Side-chain replacements in a minibinder against a Methylococcaceae transcriptional regulator

The surface covered by the binder lay mainly along the last helix of the target, a helix-turn-helix transcriptional regulator from Methylococcaceae. This helix presented a strip of valines and alanines, bordered by polar and charged side chains. The binder was a three-helix protein of 73 residues.

Target sequence, possibly one domain of the full protein: MAITNSILPAAIDSLVRLPIVKQATGKSRTTIYRDIEKGLMTRPVKIGGDRSAWPQSEIVAINQARVAGKSDNEIKALVVSLEVARVAQ

Starting binder sequence: SEAREKRMLKAINRFIKKFSIEELRAQIKNLKGMLAAALKPGGSSKAHKRKLRIYRKVIKEAKKLLAEKLAAQ

Predicted complex (target, then binder):
């Protein structure tokens, strides 16, 4: 019986905290926050108390753009679109 | 909610104000493409309609900022 298959959605977006983001991007904490200021990375979301995290899909999208050789202007545009998608959810 | 949308739009506007003229032109082009792509599927959910409205608002603000920067040259 495959009841779990009929209930589970195709994709679930996870929230990842800074240590995972550092590992996934290869960037230091300082660089990550500088990138946020420059519009090259989305802002973290608050997940309770003083903790912050990012939707994993956003980190993946930004990483893929960098691997594809996208310019900083292209990445800034992607970041704006990711921020817009957050509100539309 | 309206409050969440307002906060998000304020944050976007704050950092696009820092963009150069070239960056604003690129941003407007990309946002127009995203809006056009979003219009094609014919989605009707509240989330989809909110997304369209937000794209239009961000494009409007980006065009205003571009005009201001060009006038200041």
């Amino acid at each position: 019986m495959a009841i779990t298959n009929s209930i589970l959605p195709a994709a679930i977006d996870s929230l990842v905290r800074l240590p995972i983001v550092k590992q996934a991007t290869g960037k230091s904490r300082t660089t990550i926050y500088r990138d946020i200021e420059k519009g090259l990375m989305t802002r973290p979301v608050k997940i309770g108390g003083d903790r912050s995290a990012w939707p994993q899909s956003e980190i993946v999208a930004i990483n893929q753009a960098r691997v594809a050789g996208k310019s900083d202007n292209e990445i800034k545009a992607l970041v704006v679109s990711l921020e817009v998608a957050r509100v539309a959810q | 909610s309206e409050a969440r949308e307002k906060r998000m739009l304020k944050a976007i506007n704050r950092f696009i104000k820092k963009f150069s003229i070239e960056e604003l032109r690129a941003q407007i082009k990309n946002l127009k493409g995203m809006l056009a792509a979003a219009l094609k599927p014919g989605g009707s959910s509240k989330a989809h309609k909110r997304k369209l409205r937000i794209y239009r608002k961000v494009i409007k603000e980006a065009k205003k900022l571009l005009a201001e920067k060009l006038a200041a040259q």

All structures and effects described here came from computer modelling and scoring of the interface, not from experiments. Each variant made one replacement in the running best, initially the starting binder, and was compared with it.

1. R50E reversed a charge in the binder's third helix, where the arginine only grazed target V87 and A88. The variant ranked about the same as the start and was not kept. The glutamate made no lasting contact with the target. Position 50 probably lay too near the edge of the interface for its charge to matter much.

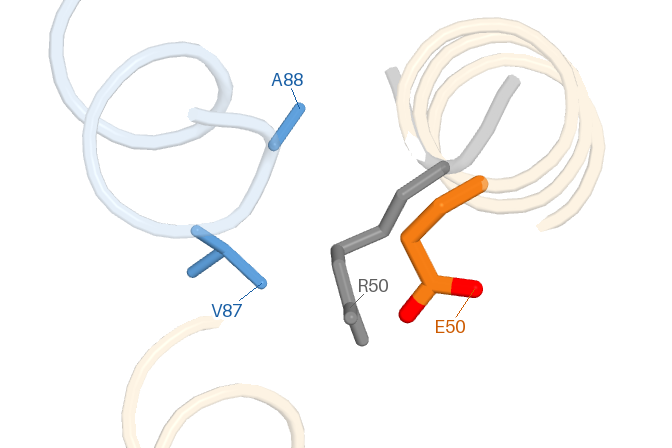
R50E is shown with target V87 and A88, the old side chain in gray, the new one in orange and the target residues in blue. Throughout, dashed lines are the polar contacts of just the one model drawn; the text follows the consensus of the predictions, so the two can differ.

2. F15R put arginine in place of a first-helix phenylalanine that rested against target G39, V79 and V80. This replacement was predicted to strengthen binding greatly, and the variant became the running best. The arginine gave up that packing and formed a salt bridge with target E83. Among other shifts, binder L9 reached target V87 and binder L31 reached target S81. A long, positive side chain apparently suited this position because it could pair with the acid bordering the target's nonpolar strip.

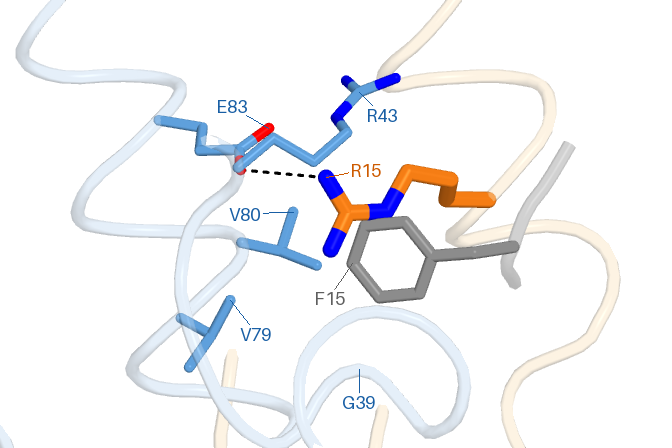
F15R is shown with target G39, R43, V79, V80 and E83.

3. E23A shortened a second-helix glutamate that touched target N73 and formed a salt bridge with target K76. The variant ranked better, so E23A was carried forward with F15R. Alanine still touched target N73, and its neighbours gained contacts: binder F19 with target K76, and hydrogen bonds from binder S20 and E22 to target N73 and S71, respectively. A small residue may have let this region settle against the target, a gain that could outweigh the lost salt bridge.

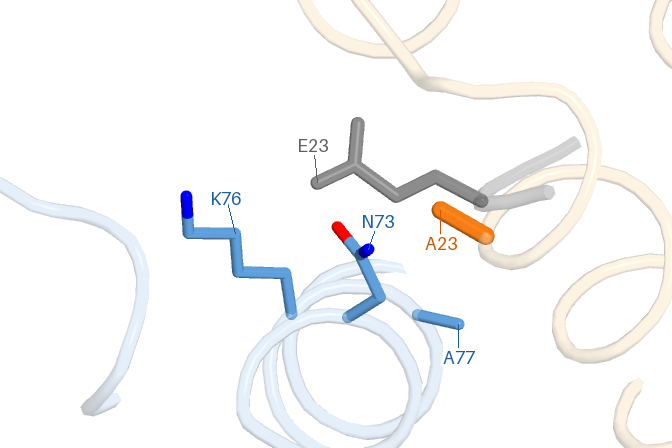
E23A is shown with target N73, K76 and A77.

4. E5R reversed the charge of a first-helix residue lying against target V87. The model saw little difference, and the running best stood. Arginine touched the same valine, probably because either side chain could offer it a stretch of hydrocarbon. The hydrogen bonds that binder R50 made in the running best, to the backbone of target V87, A88 and Q89, disappeared at no evident cost.

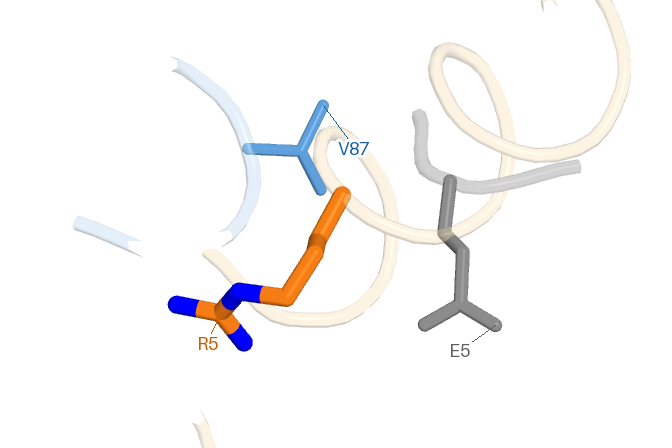
E5R is shown with target V87.

5. K51V replaced a third-helix lysine that leaned on target A88. The variant was inferior by the score, and lysine stayed. Valine still reached target A88, although binder Y55 lost contact with target A85 and binder E22 lost its hydrogen bond to target S71. The direct contact did not explain the result. Valine branches close to the backbone and favors helices less than lysine does, so it may have disturbed the fit of this helix.

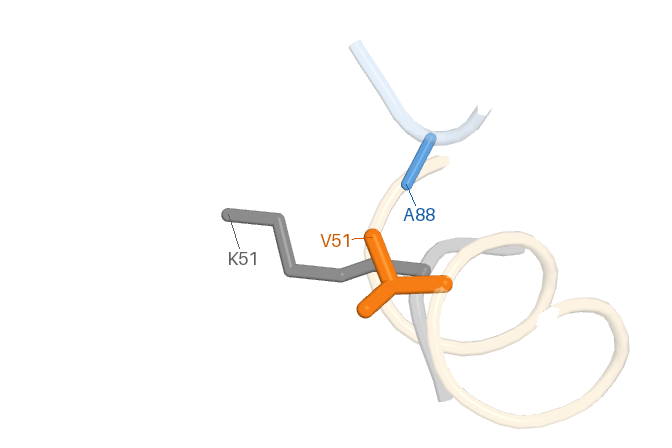
K51V is shown with target A88.

6. E22N changed a second-helix glutamate that hydrogen-bonded to target S71 and N73, packed against the latter, and sat near the like charge of target E74. The replacement was expected to hurt and was dropped. Asparagine held no steady contact with the target. Any relief from charge repulsion seemed to be outweighed by the shorter side chain's failure to reach the surface.

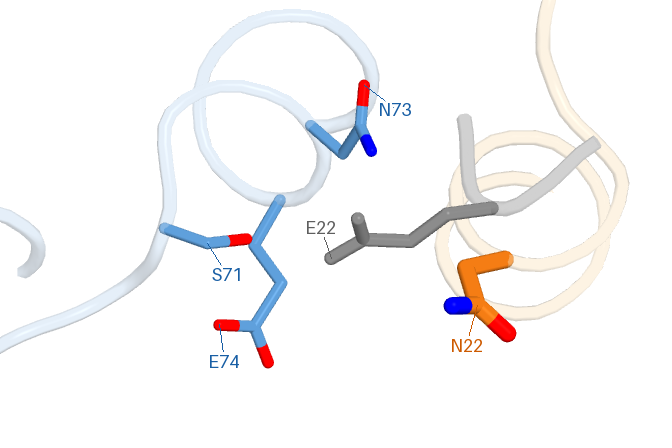
E22N is shown with target S71, N73 and E74.

7. Y55L exchanged a third-helix tyrosine, which covered target V84, A85 and A88, for leucine. By the model, this variant was less likely to bind, and it was set aside. Leucine only brushed target V84, and contacts gained elsewhere did not compensate. The broad ring had probably spanned these small nonpolar residues in a way that a shorter, branched side chain could not.

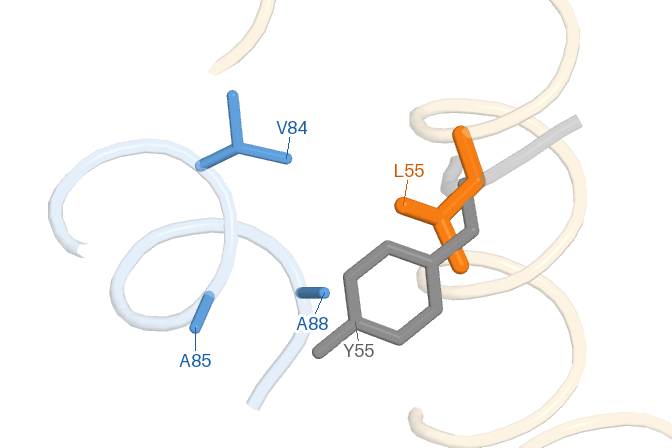
Y55L is shown with target V84, A85 and A88.

8. S20T added a methyl group to a serine in the binder's first loop that hydrogen-bonded to target N73. The ranking hardly moved, and serine was retained. Threonine made the same hydrogen bond, which suggested that either hydroxyl could serve and that the methyl neither helped nor got in the way.

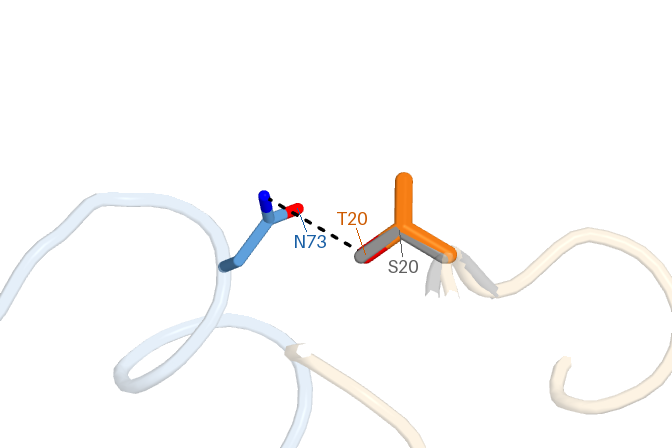
S20T is shown with target N73.

9. N30V placed valine in the second helix, where asparagine lightly touched target A77, L78 and S81. No real change in binding was predicted, and the replacement was not adopted. Valine touched the same residues just as lightly, so its nonpolar surface probably found little to bury. The hydrogen bonds from binder S20 to target N73 and from binder E22 to target S71 were lost, hinting that neither was essential.

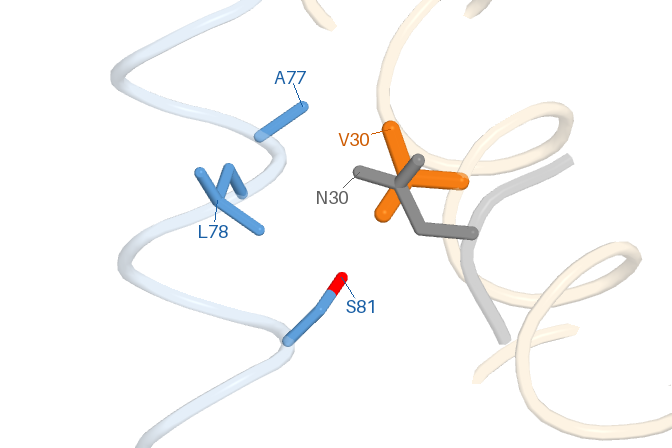
N30V is shown with target A77, L78 and S81.

10. F19W enlarged a loop phenylalanine that nestled against target K76, A77 and V80. The variant ranked far worse and was discarded. Tryptophan touched the same residues, but contacts shifted along the binder's first helix, where E5 and L9 left target V87 and R4 met it instead. The larger ring may have altered how the binder sat, although the contacts alone did not account for so large a drop.

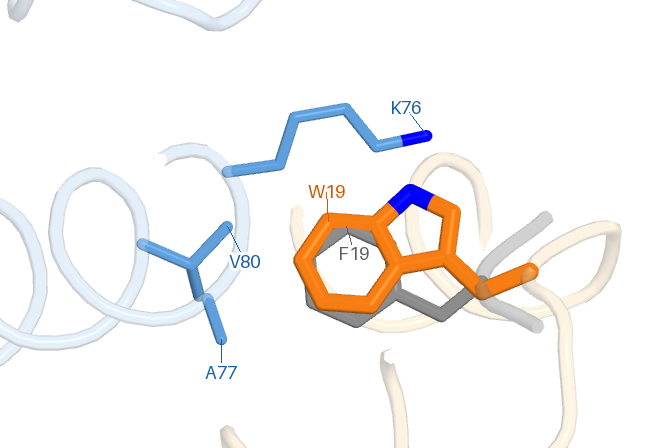
F19W is shown with target K76, A77 and V80.

11. I12V trimmed a first-helix isoleucine that packed against target V84. By the score, the variant was level with the running best, which stayed in place. Valine touched both target V80 and V84, so either branched residue seemed adequate for this nonpolar patch. Binder E5 and L9 again lost target V87, this time without penalty, making that loss an unlikely sole explanation for F19W.

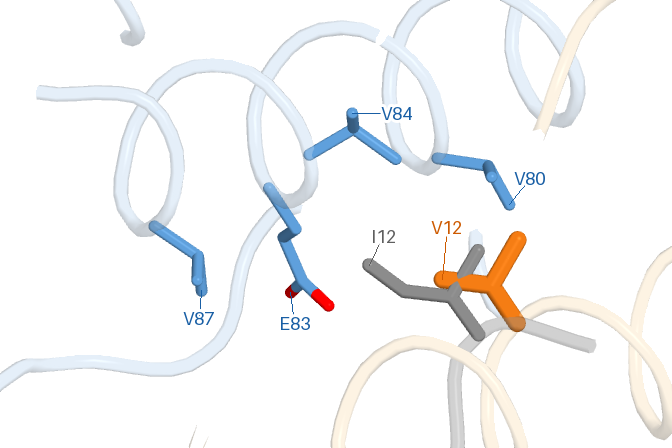
I12V is shown with target V80, E83, V84 and V87.

12. Y55W put a larger aromatic residue where tyrosine lay across target V84, A85 and A88. It was predicted to weaken binding and was not kept. Tryptophan packed against target V84 and A85 and hydrogen-bonded to the backbone of that valine, but no longer covered target A88. Taken with Y55L, this suggested that the shape of the side chain mattered more than bulk or an added hydrogen bond.

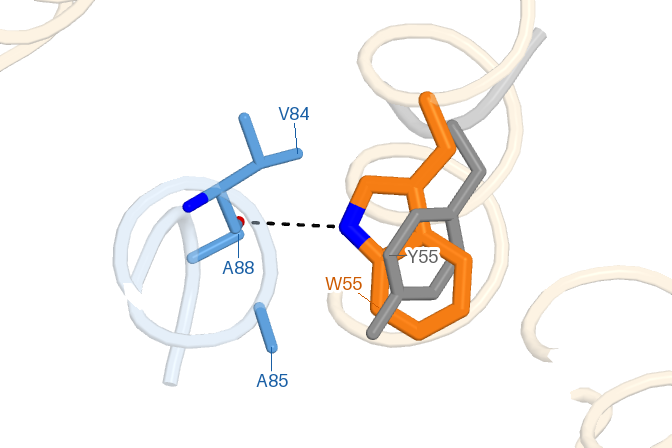
Y55W is shown with target V84, A85 and A88.

13. Y55R swapped the same tyrosine, over target V84, A85 and A88, for a flexible, charged residue. The variant was far inferior by the score, and tyrosine remained. Arginine merely skimmed target V84 and A85, while binder E5, L9 and R50 lost contacts with target V87. The likely cost was twofold: the ring's packing was gone, and a charge faced a nonpolar patch that offered it no partner.

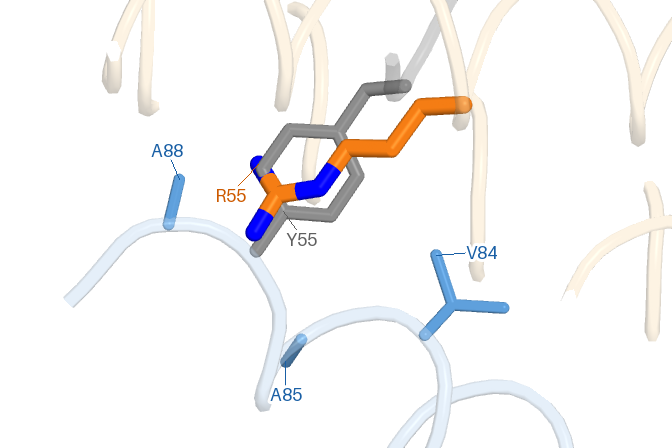
Y55R is shown with target V84, A85 and A88.

14. A23T introduced a branched side chain where the binder's alanine touched target N73. This variant ranked worse, so alanine was kept. Threonine reached target A77 as well as N73, but binder S20 lost its hydrogen bond to target N73, and binder E22 lost both its bond to target S71 and its packing against target N73. As with the original glutamate, a residue larger than alanine appeared to make its own contact at the expense of its neighbours' fit.

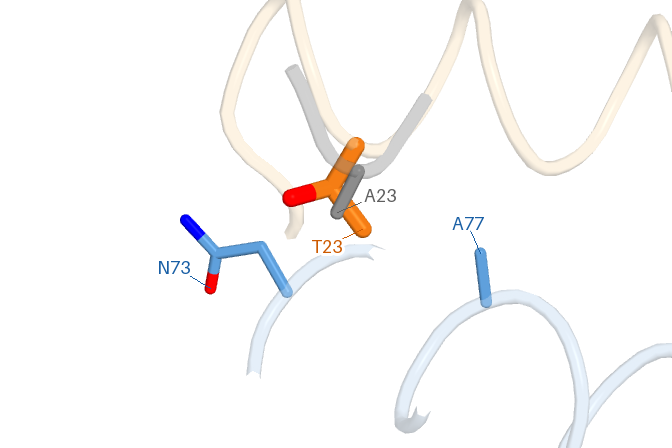
A23T is shown with target N73 and A77.

15. V58F enlarged a third-helix valine in contact with target V84. The replacement was expected neither to help nor to hurt, and it was not carried forward. Phenylalanine touched the same residue, while binder I12 gained target E83 and binder R15 and I16 gained target V80. There seemed to be room for a ring here, but the added contacts brought no predicted benefit.

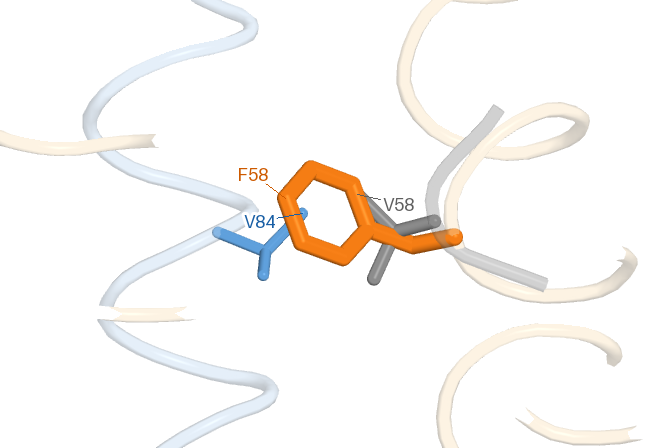
V58F is shown with target V84.

16. I54E put an acid in place of a third-helix isoleucine that sat against target V87 and A88. The model rated the variant much less likely to bind, and it was rejected. Glutamate made no stable contact with the target. Binder Y55 also lost target A85, and binder R50 lost its hydrogen bonds to the backbone of target V87 and A88. A carboxylate is costly to remove from water, so it probably avoided the nonpolar surface that isoleucine had covered.

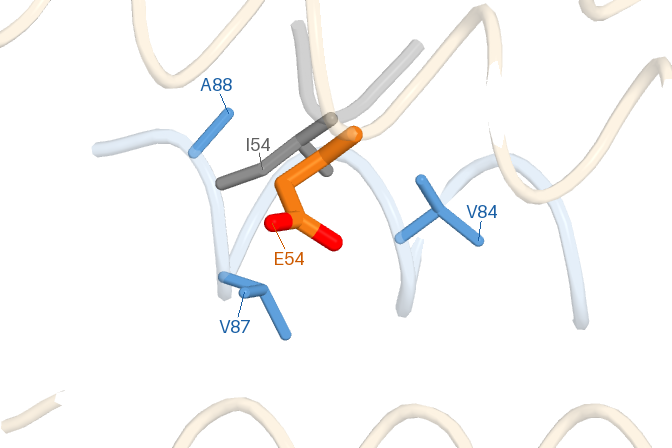
I54E is shown with target V84, V87 and A88.

17. Q27L replaced a second-helix glutamine that touched target V80 and hydrogen-bonded to target S81. The variant was superior by the score and became the running best, adding Q27L to F15R/E23A. Leucine packed against target A77, V80 and S81, and binder I16 also met target V80. Filling this largely nonpolar site was probably worth more than the hydrogen bond, which had to compete with water.

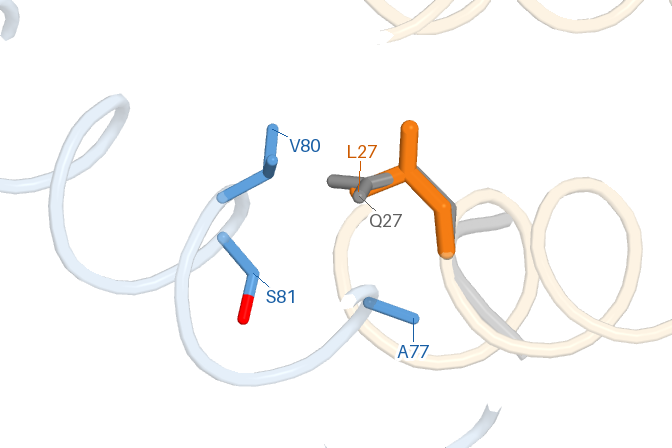
Q27L is shown with target A77, V80 and S81.

18. E22L substituted leucine for the binder glutamate that hydrogen-bonded to target S71 and N73, lay against the latter, and was close to target E74. It ranked about the same, leaving the running best unchanged. Leucine shed both the hydrogen bonds and the like-charge pairing but kept the packing against target N73. Since asparagine had lost that packing and ranked worse, reaching target N73 seemed more important here than polarity.

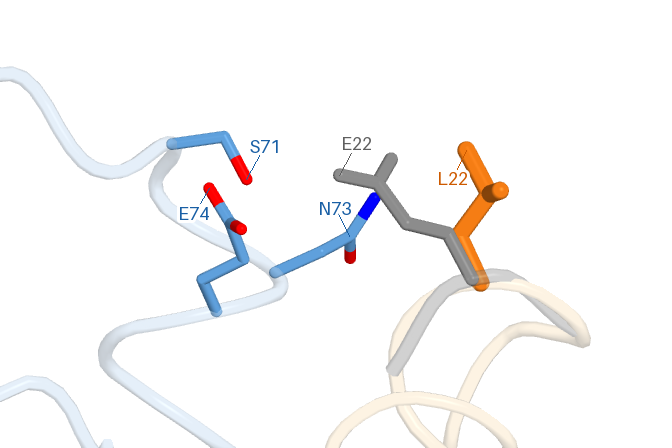
E22L is shown with target S71, N73 and E74.

The best design overall was F15R/E23A/Q27L. It ranked far better than the starting binder, and its interface was predicted with confidence.

Final binder sequence: SEAREKRMLKAINRRIKKFSIEALRALIKNLKGMLAAALKPGGSSKAHKRKLRIYRKVIKEAKKLLAEKLAAQ

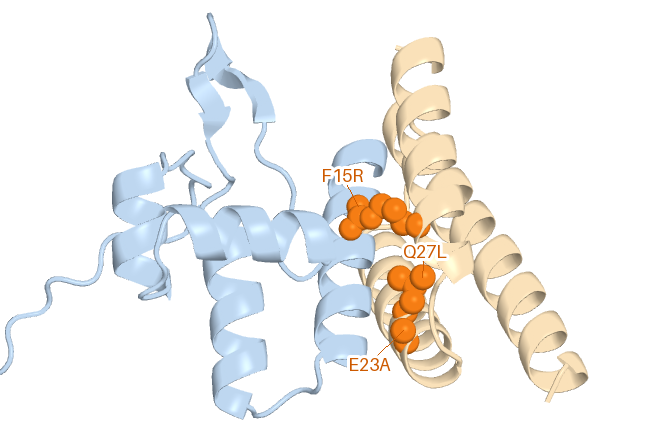
The whole final complex is shown with the target in pale blue, the binder in pale orange and the side chains changed by F15R/E23A/Q27L as orange spheres.

The predictions favored a binder that covered the target's strip of A77, V80, V84, A85, V87 and A88 with closely fitting, largely nonpolar side chains. On the binder, that meant phenylalanine at 19, leucine at 27, isoleucine at 54 and tyrosine at 55. Around this core, they favored arginine at binder position 15 to pair with target E83, a small alanine at 23, and a side chain at 22, such as glutamate or leucine, able to lie against target N73. Binder positions 5, 12, 20, 30, 50 and 58 each tolerated the one replacement tried, without gain.

The changes to avoid most, by the model, were a charge facing the nonpolar strip, as in I54E and Y55R, and a larger ring at binder position 19. The predictions also disfavored leucine or tryptophan at 55, valine at 51, asparagine at 22, and the bulkier glutamate or threonine at 23.